# Design review: a nanobody against a head-to-tail stopper

Target, the head-to-tail stopper from Acrocarpospora macrocephala: MAGLPEIWLVHEVQVEPFAGAGAYGDTFGPAVTRAGFMEEKRRKIRDKNGAEVVSNSTFYTQLDHVADFPVGSRVAYAGRVSKVLTADRHDGAGLPLPSHLEVYLQ

Starting nanobody: QVQLVESGGGLVQAGDSLRLSCAASGRTSSILLLGWFRQAPGKERERVASIDISSGRTDYADSVKGRFTISRDNAKRTLYLQMNTLKPEDTAVYYCAALLRGMLTYWGQGTQVTVSS

A model of the two together, with the target as the first chain:
Amino acid sequence: MAGLPEIWLVHEVQVEPFAGAGAYGDTFGPAVTRAGFMEEKRRKIRDKNGAEVVSNSTFYTQLDHVADFPVGSRVAYAGRVSKVLTADRHDGAGLPLPSHLEVYLQ
Amino acid sequence: QVQLVESGGGLVQAGDSLRLSCAASGRTSSILLLGWFRQAPGKERERVASIDISSGRTDYADSVKGRFTISRDNAKRTLYLQMNTLKPEDTAVYYCAALLRGMLTYWGQGTQVTVSS
């Protein structure tokens, strides 16, 4: 199934994928640039433990970028850095819906 | 589902202004982005301008910055494109489009704009 139409992917982020916790804090992989659409809207979501948290924005991007956005990754956009709260896969298989990734940001 | 109907196209001379309208109906509460696109003969469809519904943030193609303005009237569910200082290069079929939650795109039928030199 085709991904998001590129005509809508008008924003870019830099993402440093979370690579693990160490003795002196979290570690991150190299930054990569990914195109998408940044929706600036607060939402209540549930984290991996089922607790309610507030997301301040959602970055919509192609599904095949999922490995760049593990929980705890750092996303730079518009001069700010946000932490990935969760990244939800939306697979459009079997329907005429675009496959995509929804990245919820702190 | 969403229906989009464009109007306001026509034949004008270089330097003239023209205002396009796009009436939206149906489940318009699911729209994330509205935009104007255009397709000239023998060319691929290109984005002209878009507006983010929740923030009001607008984006423009470089070729139209300073000349075109996208706006909307929420009460009338209408998207506008004000086109000033028109050039023959602006000749195209102009389409209104909506990106909905779930990432589906709906298109209008298009309206022809022709700018003579």

The site on the target spans a helix carrying Ile7 and Trp8, strands carrying Val10, His11, Phe37 and the charged stretch from Glu39 to Arg43, and a patch formed by Leu4, Tyr60, Pro98 and His100. The starting nanobody meets it with all three CDR loops and part of its framework. Residues are numbered sequentially along each chain, without an antibody numbering scheme.

However plausible they seem, the structures and binding effects described here are computed, not measured. Each mutant is built on the current lead, the best design so far, and compared with it.

## The surface around target Trp8, Phe37 and Leu97

The first mutant swaps binder Asp52 to His and Leu99 to Asp. Asp52 in CDR2 rests against target Phe37, and Leu99 in CDR3 against target Trp8. Introduce both and what you get is a decline in predicted binding. The mutant cannot be placed reliably on the target, so its contacts are unknown. Burying a carboxylate against a tryptophan is a likely cost, though His52 may contribute.

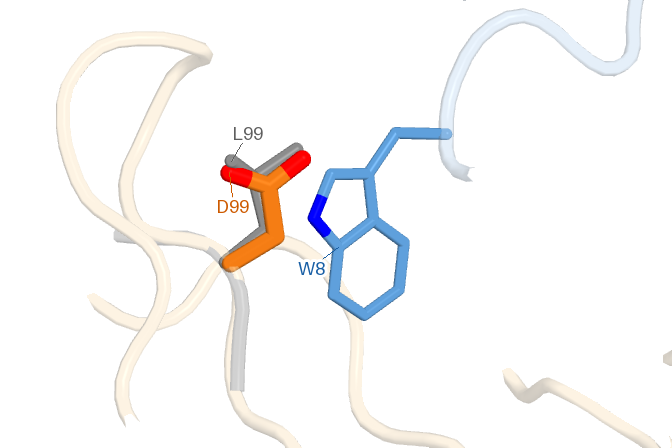
Binder Leu99 to Asp is laid onto the earlier design's pose beside target Trp8, with the old side chain gray, the new one orange and target residues blue. Here and below, any dashes link polar atoms that lie close in one sampled model; the description keeps to bonds found in a majority of the models.

Next come binder Asp59 to Thr and Leu104 to Asp. Asp59 only grazes target Val10 and His11, while Leu104 lies against target Leu97. Once these swaps are made, the nanobody is predicted to bind more loosely. No dependable pose emerges. Putting a charge into a leucine-to-leucine contact could explain the loss, but the swaps are not tested apart.

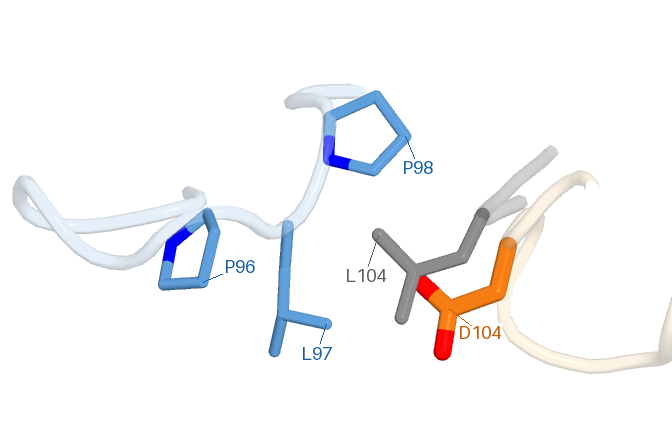
Binder Leu104 to Asp is shown with target Pro96, Leu97 and Pro98.

The binder is altered by Leu33 to Phe and Met103 to Ile. Leu33 in CDR1 touches target Trp8 and Phe37, and Met103 in CDR3 sits among target Leu4, Tyr60, Pro98 and His100. The modelled grip stays about as it was, and neither swap is kept. Phe33 retains its partners and adds target His11, while Ile103 occupies the same patch as methionine. Further contacts appear with target Ile7, Glu40 and Lys41, so a longer contact list need not mean a better design.

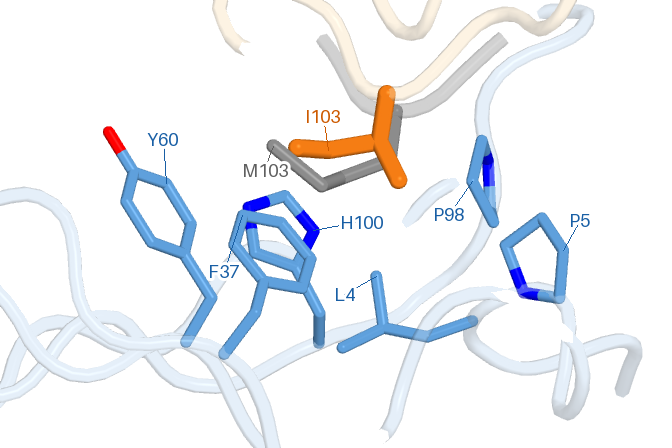
Binder Met103 to Ile is shown among target Leu4, Phe37, Tyr60, Pro98 and His100.

Another mutant combines binder Arg57 to Met with Leu99 to Met. Arg57 in CDR2 hydrogen-bonds to target Tyr77, and Leu99 leans on target Trp8. Introduce the pair and you get weaker computed binding. The placement is uncertain. Methionine cannot donate arginine's hydrogen bond and may fit Trp8 less snugly than leucine, and either could matter.

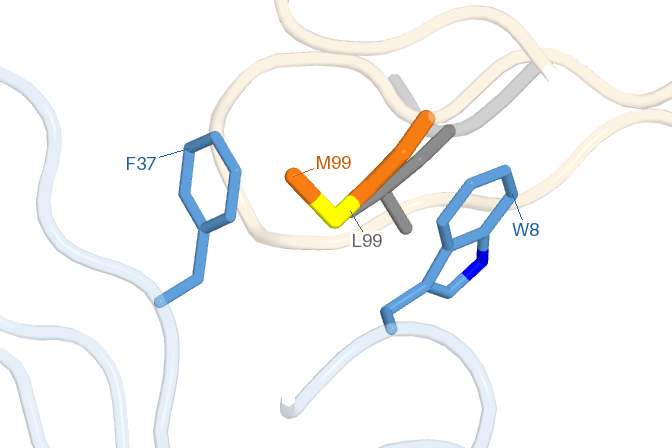
Binder Leu99 to Met is shown beside target Trp8 and Phe37.

Binder Leu33 to Trp and Asp52 to Asn both change neighbours of target Phe37, with Leu33 also touching target Trp8. With these in place, binding is expected to be looser. There is no trustworthy pose to explain why, although tryptophan may be too bulky for a space that accepts leucine or phenylalanine.

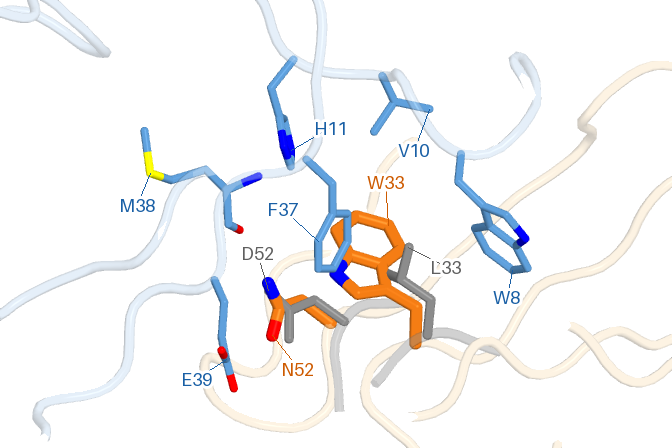
Binder Leu33 to Trp and Asp52 to Asn are shown near target Trp8, His11, Phe37 and Glu39.

## CDR2 and CDR3 across the target strands

The binder, still the starting sequence, is altered by Asp52 to Met and Gly102 to Leu. Asp52 lies on target Phe37, and Gly102 just brushes target Pro98 and His100. The predicted grip is thereby greatly tightened, and this mutant becomes the current lead.

Met52 contacts target Phe37 and Glu39, and binder Leu99 and Met103 now reach that same phenylalanine. Leu102 only skims target Leu97 and Pro98. A flexible, neutral chain probably suits an aromatic ring beside a glutamate better than aspartate does, though the gain belongs to the pair of swaps.

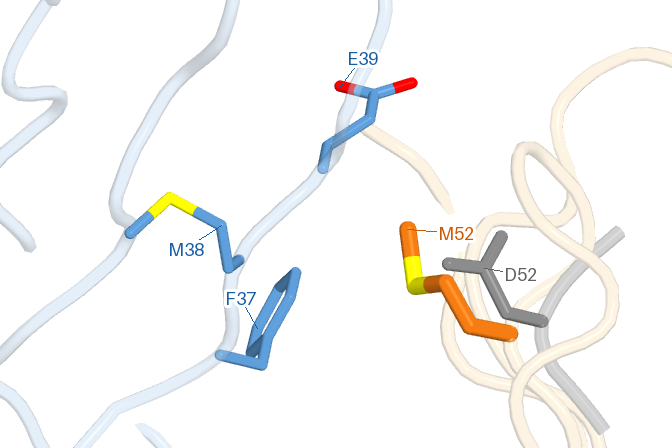
Binder Asp52 to Met is shown with target Phe37, Met38 and Glu39.

The next swaps are binder Ser54 to Pro and Met103 to Trp. Ser54 lightly touches target Glu39 and Glu40, while Met103 contacts target Leu4, Phe37, Tyr60, Pro98 and His100. Introduce them and what you get is a steep decline in predicted binding.

Pro54 makes no lasting contact. Trp103 touches target Leu4, Pro5 and Pro98 but leaves the aromatic residues, and the contacts of binder Met52 with target Glu39 and binder Leu104 with target Leu97 disappear. Tryptophan may be too large to seat properly, and proline may distort CDR2.

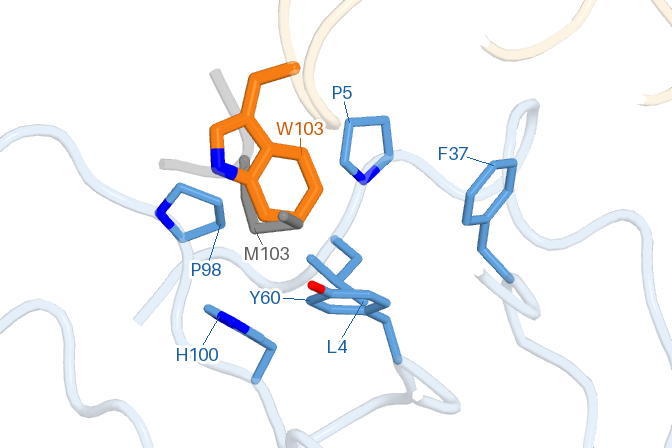
Binder Met103 to Trp is shown among target Leu4, Pro5, Phe37, Tyr60, Pro98 and His100.

Binder Met103 to Phe changes the same residue, in the same patch, on its own. Once this swap is made, the nanobody is predicted to bind more tightly, and Phe103 joins the current lead. The ring keeps all of methionine's partners. Elsewhere, binder Met52 gains target His11 and binder Leu104 loses target Leu97. A rigid, medium-sized ring likely fills this aromatic-lined patch more closely without outgrowing it.

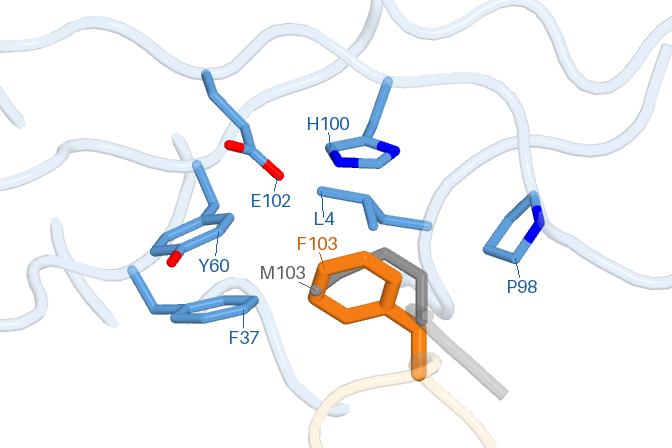
Binder Met103 to Phe is shown among target Leu4, Phe37, Tyr60, Pro98 and His100.

The binder is next altered by Asp59 to Val and Leu102 back to Gly. In the current lead, Asp59 hydrogen-bonds to target His11 and Leu102 rests on target Leu97. The computed grip tightens, and both swaps are carried forward.

Val59 settles against target Val10, while Gly102 makes little contact. Binder Arg47 gains a hydrogen bond to the backbone of target Ile7. Binder Arg57 trades its contact with target His11 and its hydrogen bond to Tyr77 for a salt bridge with target Glu40. The nonpolar valine pairing and these rearrangements plausibly help, and Leu102 appears dispensable here.

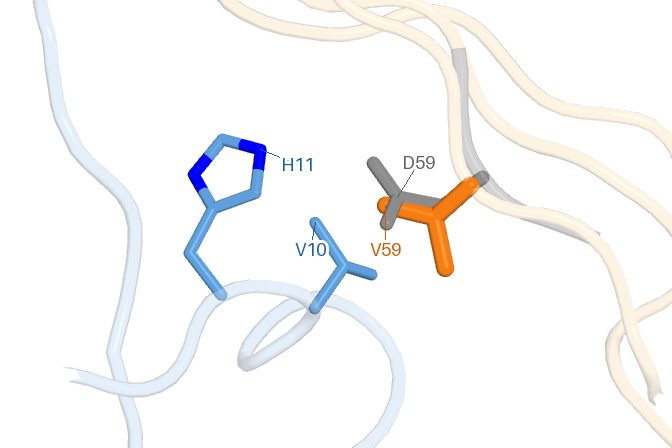
Binder Asp59 to Val is shown beside target Val10 and His11.

Binder Met52 to Ile is a single swap at a residue that now touches target His11 and Glu39. Introduce it and you get a large drop in modelled binding. Ile52 contacts target His11 and Phe37 but misses Glu39. Along CDR2, Ser55, Arg57 and Val59 lose their packing against target Glu40, Tyr77 and Val10, respectively. Hydrophobicity alone seems insufficient: methionine's long, unbranched shape probably lets the whole loop seat.

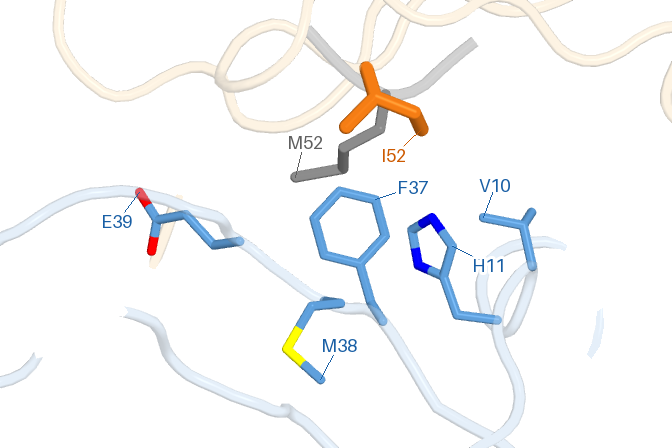
Binder Met52 to Ile is shown with target Val10, His11, Phe37, Met38 and Glu39.

## The charged edge around target Glu39 and Glu40

This mutant pairs binder Leu32 to Tyr with Arg101 to Lys. Leu32 touches target Phe37, and Arg101 forms a salt bridge with target Glu39 close to the positive Lys41 and Arg43. With both swaps in, the nanobody is predicted to bind much as before, so the current lead stands. Tyr32 adds contacts with target Glu39 and Tyr60, hydrogen-bonding to the latter, while Lys101 loses the salt bridge. A gain and a loss may be cancelling.

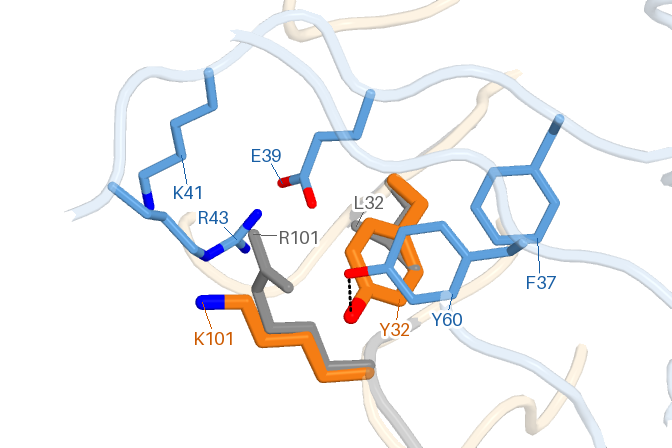
Binder Leu32 to Tyr and Arg101 to Lys are shown with target Phe37, Glu39, Lys41, Arg43 and Tyr60.

The binder is altered by Ser55 to Gly and Arg57 to Thr. Both old residues touch target Glu40, Arg57 through a salt bridge, and Arg57 also lies on target Tyr77. The expected grip is thereby loosened. Gly55 hardly reaches Glu40, and Thr57 meets target His11 instead. Losing hold of Glu40 probably outweighs any relief from removing a positive charge near target Arg80.

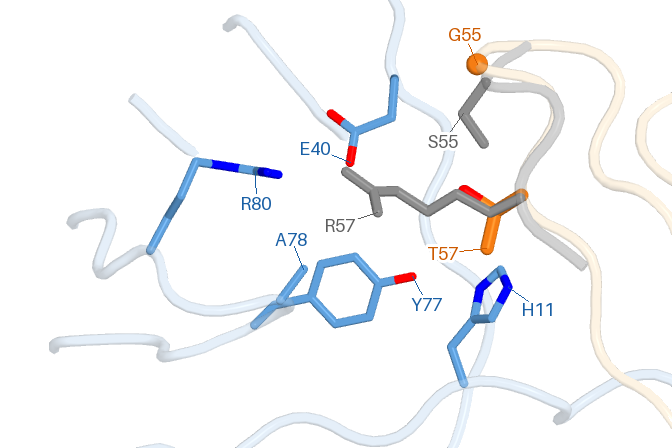
Binder Arg57 to Thr and Ser55 to Gly are shown near target His11, Glu40, Tyr77 and Arg80.

## CDR1 and the base of CDR3

Binder Leu32 to Glu comes with Ala98 to Ser. Leu32 lies against target Phe37, and Ala98 is at the fringe of target Trp8. Introduce the two and what you get is far weaker predicted binding. The complex has no reliable arrangement. An acid facing a phenyl ring, with target Glu39 nearby, is a plausible cause, but Ser98 cannot be excluded.

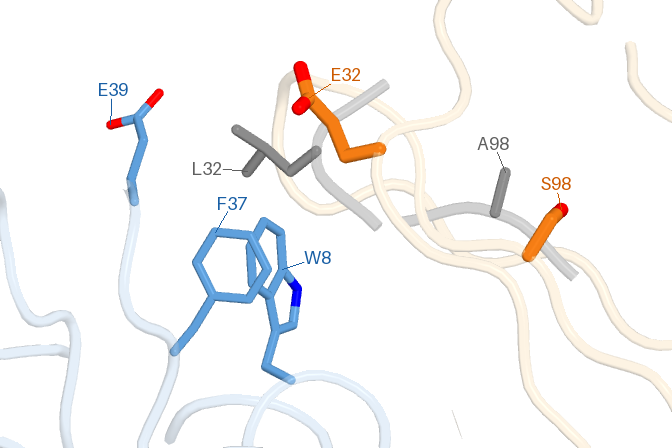
Binder Leu32 to Glu and Ala98 to Ser are shown with target Trp8, Phe37 and Glu39.

Binder Leu34 to Val shortens a residue that scarcely meets target Trp8. Once it is made, the nanobody binds about as before in the model, and the swap is not retained. Val34 is equally peripheral, which likely explains the tolerance.

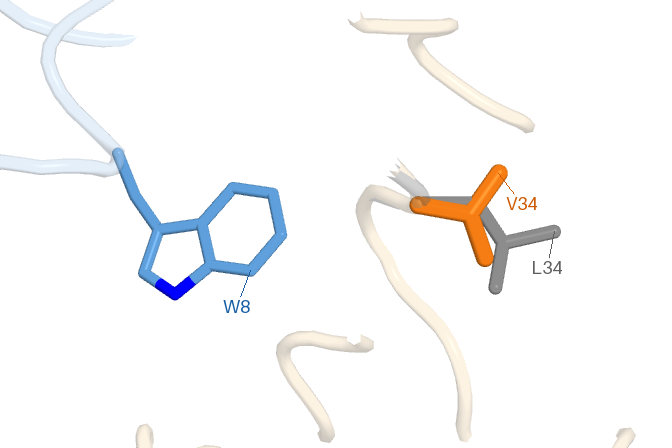
Binder Leu34 to Val is shown beside target Trp8.

The binder is then altered by Leu34 to Ile and Ala98 to Tyr, both at the margin of target Trp8. Its predicted grip is loosened sharply. Neither new residue holds a steady target contact. Binder Met52 and Ser54 lose target Glu39, and binder Arg47 loses its backbone hydrogen bond. Since position 34 tolerates valine, the likelier cause is bulky Tyr98 disturbing the nanobody's own loop packing, although no mutant isolates it.

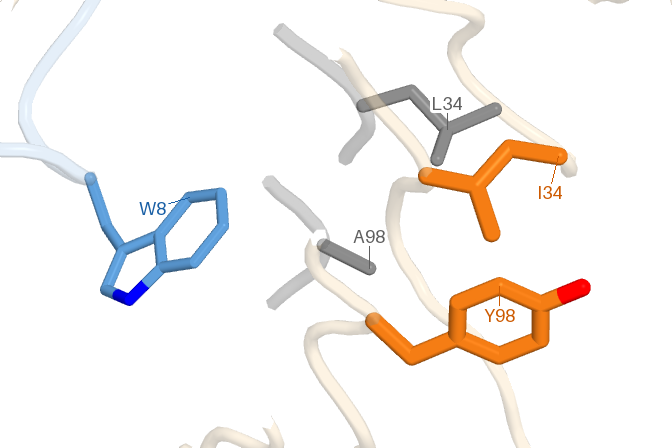
Binder Leu34 to Ile and Ala98 to Tyr are shown beside target Trp8.

## CDR2 beside target Val10 and Tyr77

Binder Arg57 to Tyr is combined with Val59 to Trp. Arg57 engages target Glu40 and Tyr77, and Val59 rests on target Val10. Introduce these and you get a large fall in computed binding. Trp59 still touches Val10, but Tyr57 shifts to target His11 and the salt bridge is gone, as is binder Arg47's hydrogen bond to target Ile7. Lost charge pairing and crowding may both contribute.

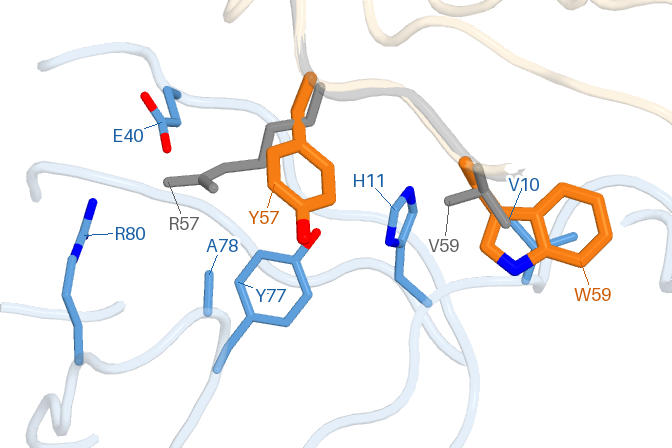
Binder Arg57 to Tyr and Val59 to Trp are shown near target Val10, His11, Glu40, Tyr77 and Arg80.

## The whole interface

The best design differs from the start by Asp52 to Met, Asp59 to Val and Met103 to Phe. It is predicted to bind far better than the starting nanobody, and its interface is modelled with confidence.

Final nanobody: QVQLVESGGGLVQAGDSLRLSCAASGRTSSILLLGWFRQAPGKERERVASIMISSGRTVYADSVKGRFTISRDNAKRTLYLQMNTLKPEDTAVYYCAALLRGFLTYWGQGTQVTVSS

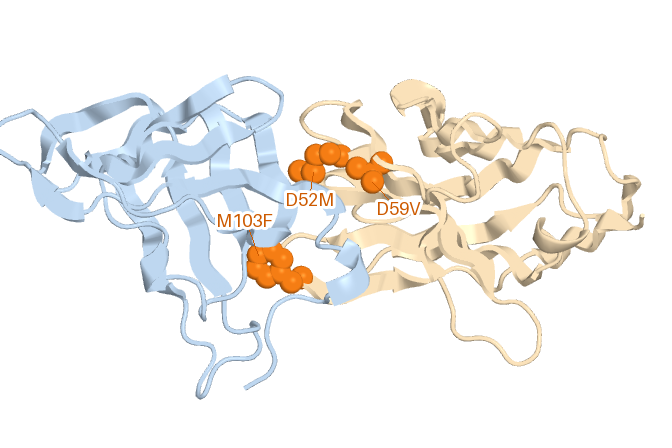
The final complex is shown with the target pale blue, the binder pale orange and the side chains that differ from the start as orange spheres.

The predictions favor a largely nonpolar cover over target Ile7, Trp8 and Phe37. Binder Leu32, Leu33, Ala97 and Leu99 supply it together with framework Phe37 and Trp107, while binder Thr105 hydrogen-bonds to target Trp8. The clearest preferences come from single swaps and concern shape: phenylalanine at binder position 103 for the patch around target Tyr60, and unbranched methionine at 52 against target His11 and Glu39.

Paired swaps suggest, less firmly, a small hydrophobic residue at binder position 59 for target Val10, and arginines at 57 and 101 for target Glu40 and Glu39. They also argue against acids at binder positions 32, 99 and 104, tryptophan at 33, 59 or 103, tyrosine at 98 and proline at 54. Overall, the predictions favor closely fitted hydrophobic side chains at the centre, with salt bridges preserved along the edge.